Substitutions in a nanobody against a PhoU domain-containing protein

Target, a PhoU domain-containing protein from Halobacteriovorax: MALITVNQEEINLKTQANQTVNELIDNLLSGVIKDSEVITSIQINGRQLNEVEEGECLPSQLSEFNNIDFTVKSSIELAFEALESCSSYIDVVINKIQELNKLYASGELQSANSLFAEVIEIMDLFVQLMSKIHSTLRANLGDKFEKTQTLQNLEIHLLSILKGLVPAKEKNDIIMLCDLLEYELIDNLTQWKIKAIPELKNLKEV

Starting nanobody: EVQLVESGGGVVQPGGSLRLSCVASRIKIRYRKMAWYRQTPGNQRDWLATIKVSGKTDYADSVKGRFTVSRDNAKNTVYLQMNSLRPEDTALYYCRDGQEFYWGQGTLVTVSS

Here is the predicted structure of the unmutated complex.
């Protein structure tokens, strides 16, 4: 039977000789590896596999191998990696808000309403992403994370802006919508990009 | 940076079909379970389908029999085949890595007569 390790540590997992490496990975992901951790590579008998070898290895049976080691990124590593993507998400949203304001200004209301709905959905995804990063950092860093007052202030401001957008949209108050989008929401997102995201990234140095 | 990019959304009549794609970059989906979700304004995110590393799939009751999830690890892509579409399937559709923090920006599907 193959010796199975995760980050070079033995694990307690029942295996069968006719089980495939793919099936082993599913079992690891369901119990041994945390929900927010990921496998990044496999080593067979101490050797890193290339892409072709990975494709041949994964459908193969465990009985074909002596040692299989899985490299896994931790949840806190993934949180910091996700922060690297956040600036790009913010840039995309700001560009969509700018296009939305142009559509309202030109009177293209059908296209504007569709893009407004898309912007709101992307903002909801951003809030969910930041909530997940926040909970991960808090769980791993404790009191250090709670010192990020800038983040709290930006979250409160963002929620206030979003609460204002719904009534403005329902009243078809295009002037109020564009003011909230251009002068409040874009500014809030810019402060996330310039202040909050870098502040969170700096927690990595603790 | 890691990105998930959805495409294939559009406007379709009831009973029609669409195939959504989710292309990943800077991560390998072959080591990951992948999932599809949808969302409408004001509603919580609905989980639709998951595909495991082994290729085993699981579906929400609301889409079972109509939607099929698949993967192509060589193209680093996950698909959602949607058949027998209904007006209530109108939503913004997203793919997600089932183990981590990455979401696509979504692709809009509108089902209307």
């Amino acid at each position: 039977m193959a010796l199975i390790t995760v980050n070079q540590e033995e694990i307690n997992l029942k295996t069968q000789a006719n089980q495939t490496v793919n099936e082993l990975i599913d079992n690891l992901l369901s119990g041994v590896i945390k929900d927010s951790e990921v496998i990044t590579s496999i080593q067979i008998n101490g050797r890193q596999l290339n892409e072709v070898e990975e494709g041949e290895c994964l459908p193969s049976q465990l009985s074909e191998f002596n040692n299989i080691d899985f490299t896994v990124k931790s949840s806190i590593e993934l949180a910091f990696e996700a922060l690297e993507s956040c600036s790009s998400y913010i840039d995309v949203v700001i560009n969509k808000i700018q296009e939305l304001n142009k559509l309202y200004a030109s009177g293209e209301l059908q296209s504007a309403n569709s893009l407004f709905a898309e912007v709101i959905e992307i903002m909801d995804l951003f809030v969910q992403l930041m909530s997940k990063i926040h909970s991960t950092l808090r769980a791993n860093l404790g009191d250090k994370f709670e010192k990020t007052q800038t983040l709290q202030n930006l979250e409160i401001h963002l929620l206030s802006i979003l609460k204002g957008l719904v009534p403005a949209k329902e009243k078809n108050d295009i002037i109020m919508l564009c003011d909230l989008l251009e002068y409040e929401l874009i500014d809030n997102l810019t402060q996330w990009k310039i202040k909050a995201i870098p502040e969170l990234k700096n927690l990595k140095e603790v | 940076e890691v990105q998930l990019v959805e495409s294939g959304g559009g406007v379709v009549q009831p009973g029609g079909s669409l195939r959504l794609s989710c292309v990943a970059s800077r991560i390998k989906i072959r080591y990951r379970k992948m999932a599809w979700y949808r969302q409408t304004p004001g509603n919580q995110r609905d989980w639709l389908a998951t595909i495991k590393v082994s290729g085993k799939t699981d579906y929400a009751d609301s889409v079972k029999g109509r939607f099929t999830v698949s993967r192509d690890n060589a193209k680093n892509t996950v698909y959602l085949q949607m058949n027998s579409l209904r007006p209530e399937d109108t939503a913004l559709y997203y793919c997600r890595d089932g183990q981590e923090f990455y979401w696509g920006q979504g692709t809009l599907v509108t089902v209307s007569s």

The site is mostly helical, with a strand at target V38 to I42 and a loop residue, D35. The nanobody's CDR1 meets the strand and target E51 and E54, CDR2 sits by target N22 to D26, and CDR3 reaches target D35, L78 to A82, and K132. Framework residues lie against target S85 to V92 and E121 to L125.

All structures and effects here come from computer modelling, and none is measured. Numbering is sequential along each chain, with no antibody scheme. Each round is compared with the working design, the best so far.

Round 1. What does K to Y at position 28 do? Prediction: it is expected to reduce affinity. In CDR1, K28 forms a salt bridge with target E54, whereas the uncharged tyrosine finds no lasting partner. Losing the charge pair probably explains the drop, and K28 stays.

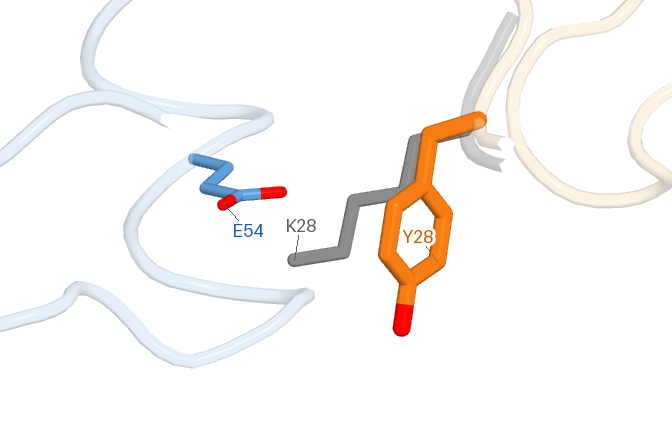
K to Y at position 28 near target E54, with the old side chain gray, the new one orange and target residues blue. Here and below, any dashes link polar atoms that lie close in one sampled model; the discussion ignores those that don't recur across predictions.

Round 2. How does Q to K at position 99 fare? Prediction: the substitution is neutral. In CDR3, Q99 rests against target D35, while lysine only grazes it and forms no salt bridge despite the opposite charge. The working design is unchanged.

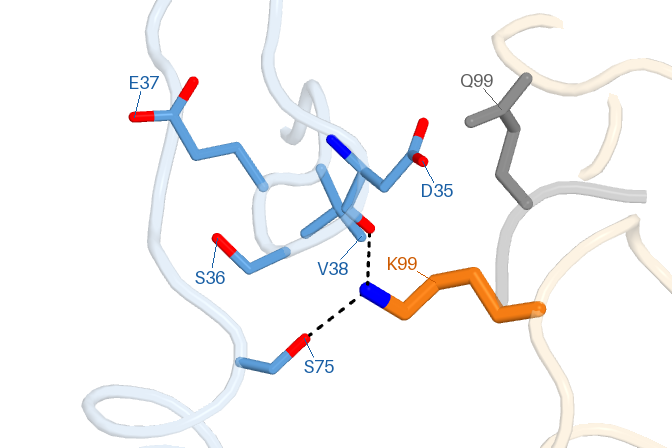
Q to K at position 99 near target D35 to V38, with the old binder overlaid on the new pose.

Round 3. What follows from V to T at position 53? Prediction: binding diminishes. In CDR2, V53 lies against target N22 and I25, and its backbone hydrogen-bonds to target D26. Threonine only brushes D26 and L29, and the neighbouring binder S54 loses its backbone bond to D26. A hydroxyl in place of a methyl may suit this partly nonpolar patch poorly, so V53 stays.

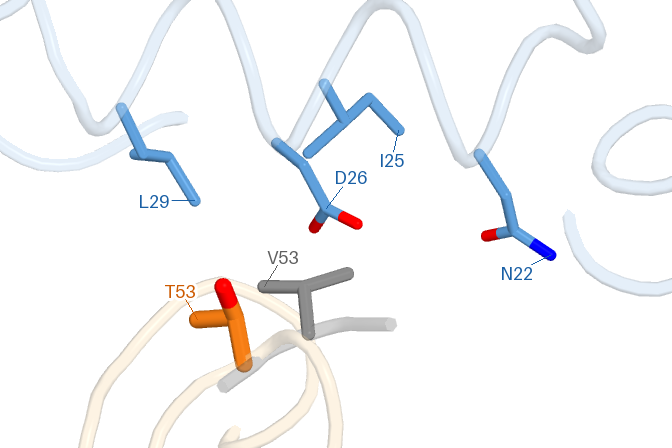
V to T at position 53 near target N22, I25, D26 and L29.

Round 4. What about Q to Y at position 99? Prediction: this is expected to enhance affinity. Glutamine touches only target D35, but tyrosine spreads over D35, E37 and V38, and its backbone hydrogen-bonds to target K132. The broad ring plausibly covers this surface better. Y99 joins the working design.

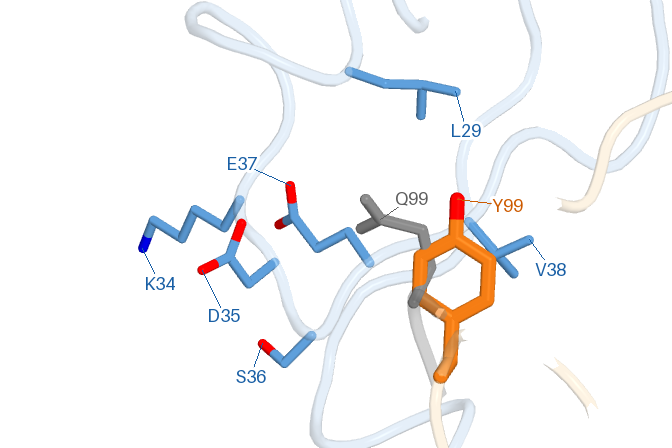
Q to Y at position 99 near target L29 and K34 to V38.

Round 5. How does K to N at position 28 compare? Prediction: it is strongly deleterious. The model cannot place the variant with confidence, so its contacts are unknown. Like tyrosine, asparagine lacks the charge to pair with target E54, which may explain both results. K28 is retained.

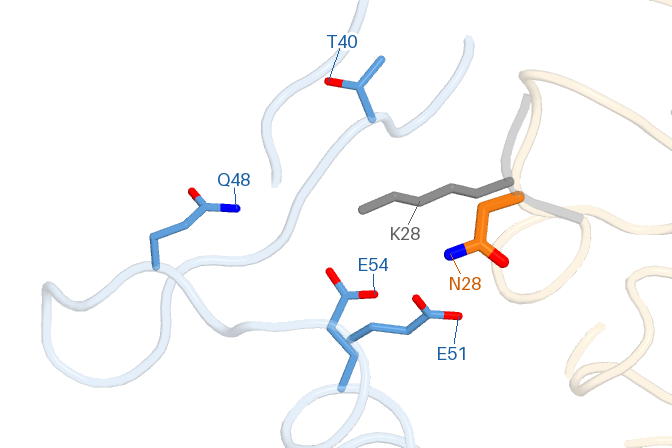
K to N at position 28 near target T40, Q48, E51 and E54.

Round 6. What happens with E to D at position 100? Prediction: affinity is expected to fall sharply. Either acid at this CDR3 position makes only glancing contact with target K132, so its own contacts do not explain the result. Next door, binder Y99 loses its contact with target D35 and its bond to K132, hinting that the shorter side chain unsettles the loop. E100 stays.

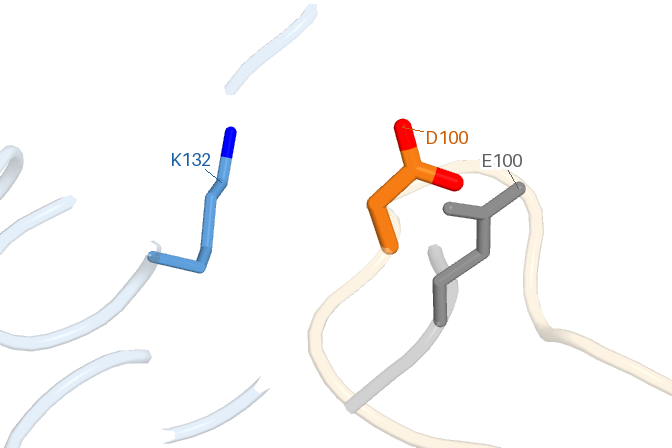
E to D at position 100 near target K132.

Round 7. What is the effect of Y to E at position 99? Prediction: it diminishes binding. Glutamate still touches target D35, E37 and V38, adds S36 and L78, and hydrogen-bonds to the backbone of S36 and E37. However, the bond to target K132 disappears, and a negative charge now sits beside two target acids. Repulsion may outweigh the added contacts, and Y99 remains.

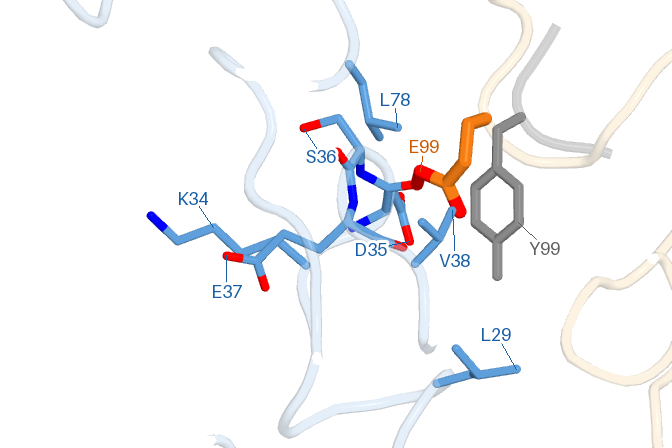
Y to E at position 99 near target K34 to V38 and L78.

Round 8. What does R to N at position 30 do? Prediction: a large loss of affinity is expected. In CDR1, R30 forms salt bridges with target E51 and E54 and leans on L58. The variant has no reliable pose, but a short, neutral amide could not supply those charge pairs. R30 stays.

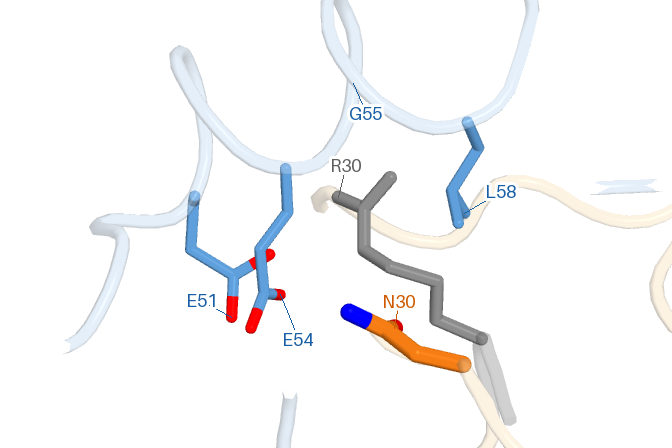
R to N at position 30, overlaid on the earlier pose, near target E51, E54 and L58.

Round 9. How do S to N at position 54 and E to L at position 100 fare together? Prediction: the pair is strongly deleterious. In the working design, S54 touches target N22 and hydrogen-bonds to D26, while E100 skims target K132. The variant's placement is uncertain, and neither substitution can be singled out. Both are dropped.

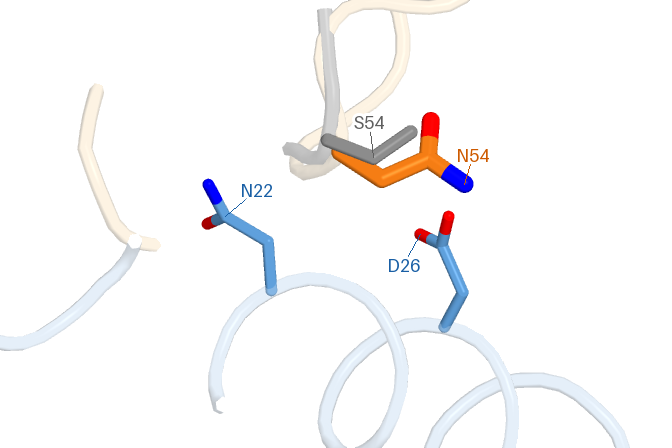
S to N at position 54, overlaid on the earlier pose, near target N22 and D26.

Round 10. What about R to Q at position 30? Prediction: binding is greatly diminished. Again no dependable pose emerges. Glutamine is longer than asparagine but equally uncharged, suggesting that target E51 and E54 call for a positive partner. R30 is kept.

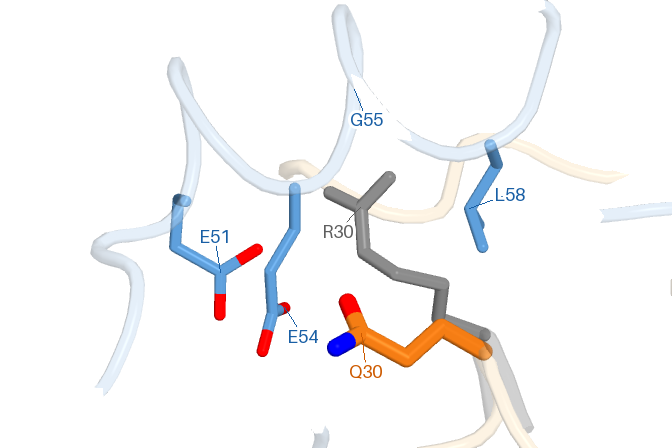
R to Q at position 30, overlaid on the earlier pose, near target E51, E54 and L58.

Round 11. What comes of V to Q at position 53? Prediction: it is expected to reduce affinity greatly. V53 sits against target I25, and the variant's position is unresolved. Both threonine and glutamine add polarity here, so a compact nonpolar residue seems preferable. V53 remains.

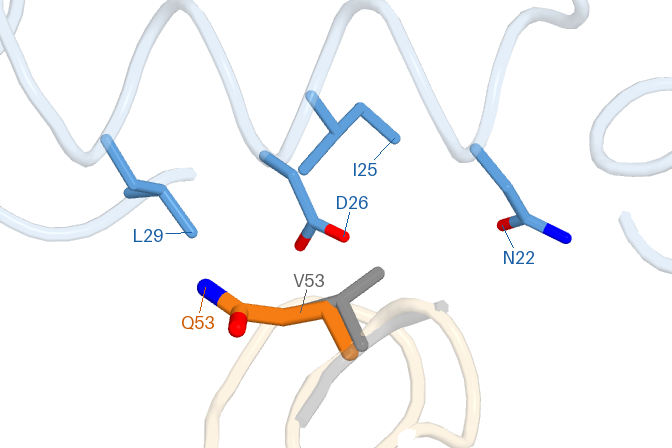
V to Q at position 53, overlaid on the earlier pose, near target N22, I25, D26 and L29.

Round 12. How does F to Y at position 101 fare? Prediction: the substitution is beneficial. Both CDR3 rings nestle against target L78, A82, L129 and K132, and binder Y102 gains a hydrogen bond to the backbone of A82. The added hydroxyl has no evident partner, so the benefit may be indirect. Y101 is carried forward.

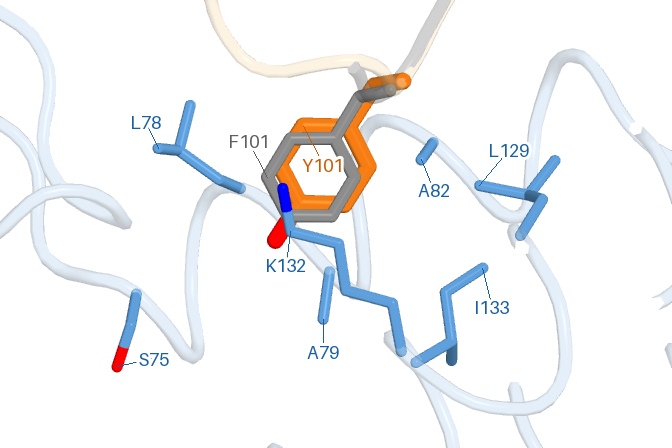
F to Y at position 101 near target L78, A82, L129 and K132.

Round 13. What do S to R at position 54 and Y to I at position 99 do together? Prediction: they boost binding. R54 replaces serine's hydrogen bonds to target D26 with a salt bridge. I99 gives up tyrosine's contacts with target D35 and E37, lies against the nonpolar V38 and L78, and keeps the backbone bond to K132. Both look chemically suitable, but their contributions cannot be separated. Both enter the working design.

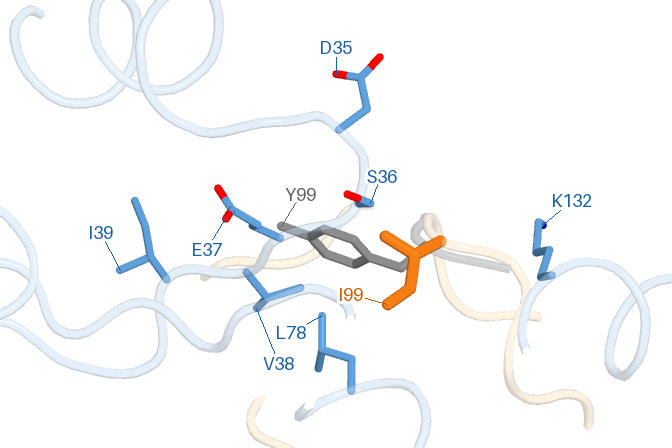
Y to I at position 99 near target D35 to I39, L78 and K132.

Round 14. What follows from V to T at position 53 with Y to F at position 102? Prediction: affinity is expected to drop steeply. Threonine scarcely reaches target L29, on which V53 now rests. In CDR3, Y102 touches target A82 and S85 and hydrogen-bonds to the A82 backbone, whereas phenylalanine lies against E81 and A82 without that bond. Either change could contribute, and neither is kept.

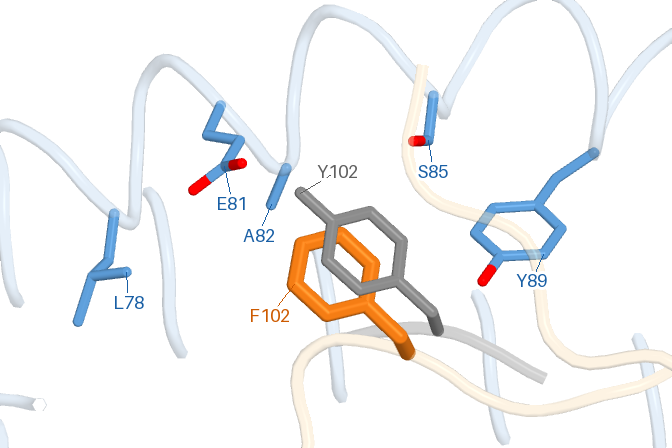
Y to F at position 102 near target E81, A82 and S85.

Round 15. What does Y to F at position 102 do alone? Prediction: it is strongly deleterious. The bond to target A82 and the contact with S85 vanish again, as does a salt bridge between binder R32 and target E81. This substitution is enough for a large predicted loss, probably because the hydroxyl anchors the ring. Y102 stays.

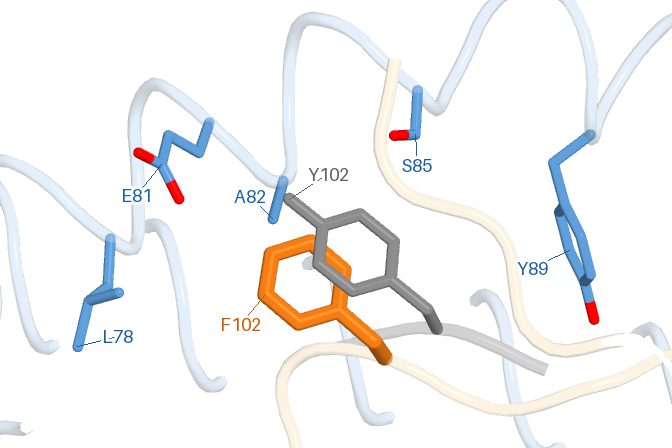
Y to F at position 102 near target L78, E81, A82, S85 and Y89.

The best design comes from round 13 and differs from the start at R54, I99 and Y101. Its interface is modelled with confidence, and it is predicted to bind far better than the starting nanobody.

Final nanobody: EVQLVESGGGVVQPGGSLRLSCVASRIKIRYRKMAWYRQTPGNQRDWLATIKVRGKTDYADSVKGRFTVSRDNAKNTVYLQMNSLRPEDTALYYCRDGIEYYWGQGTLVTVSS

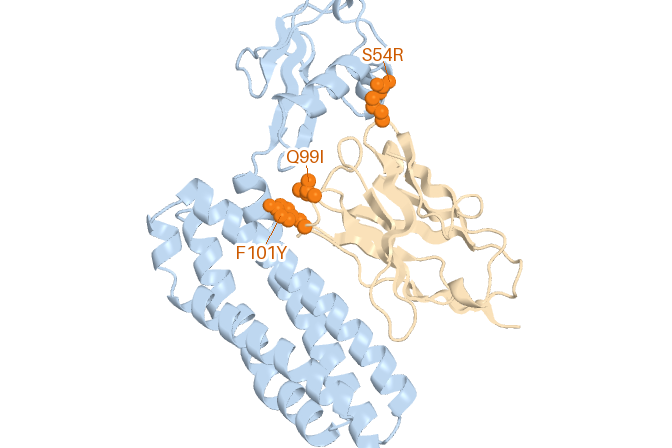
The final complex, with the target pale blue, the binder pale orange and side chains that differ from the start as orange spheres.

What does this target want from a binder? The predictions favor positive side chains facing its acids: K28 and R30 at target E54, and possibly R54 at target D26, though that was tested only alongside I99. They favor compact, nonpolar valine at binder position 53, near target I25 and L29. In CDR3, they favor a sizeable uncharged residue at 99 against target V38, glutamate at 100 by target K132, and tyrosines at 101 and 102 around target A82. Binder Y31 on the strand and framework R45 and W103 near target L125 also carry the modelled interface, but are untested. The predictions argue against uncharged replacements at 28 or 30, polar residues at 53, an acid at 99, a shorter acid at 100, and removing the hydroxyl at 102.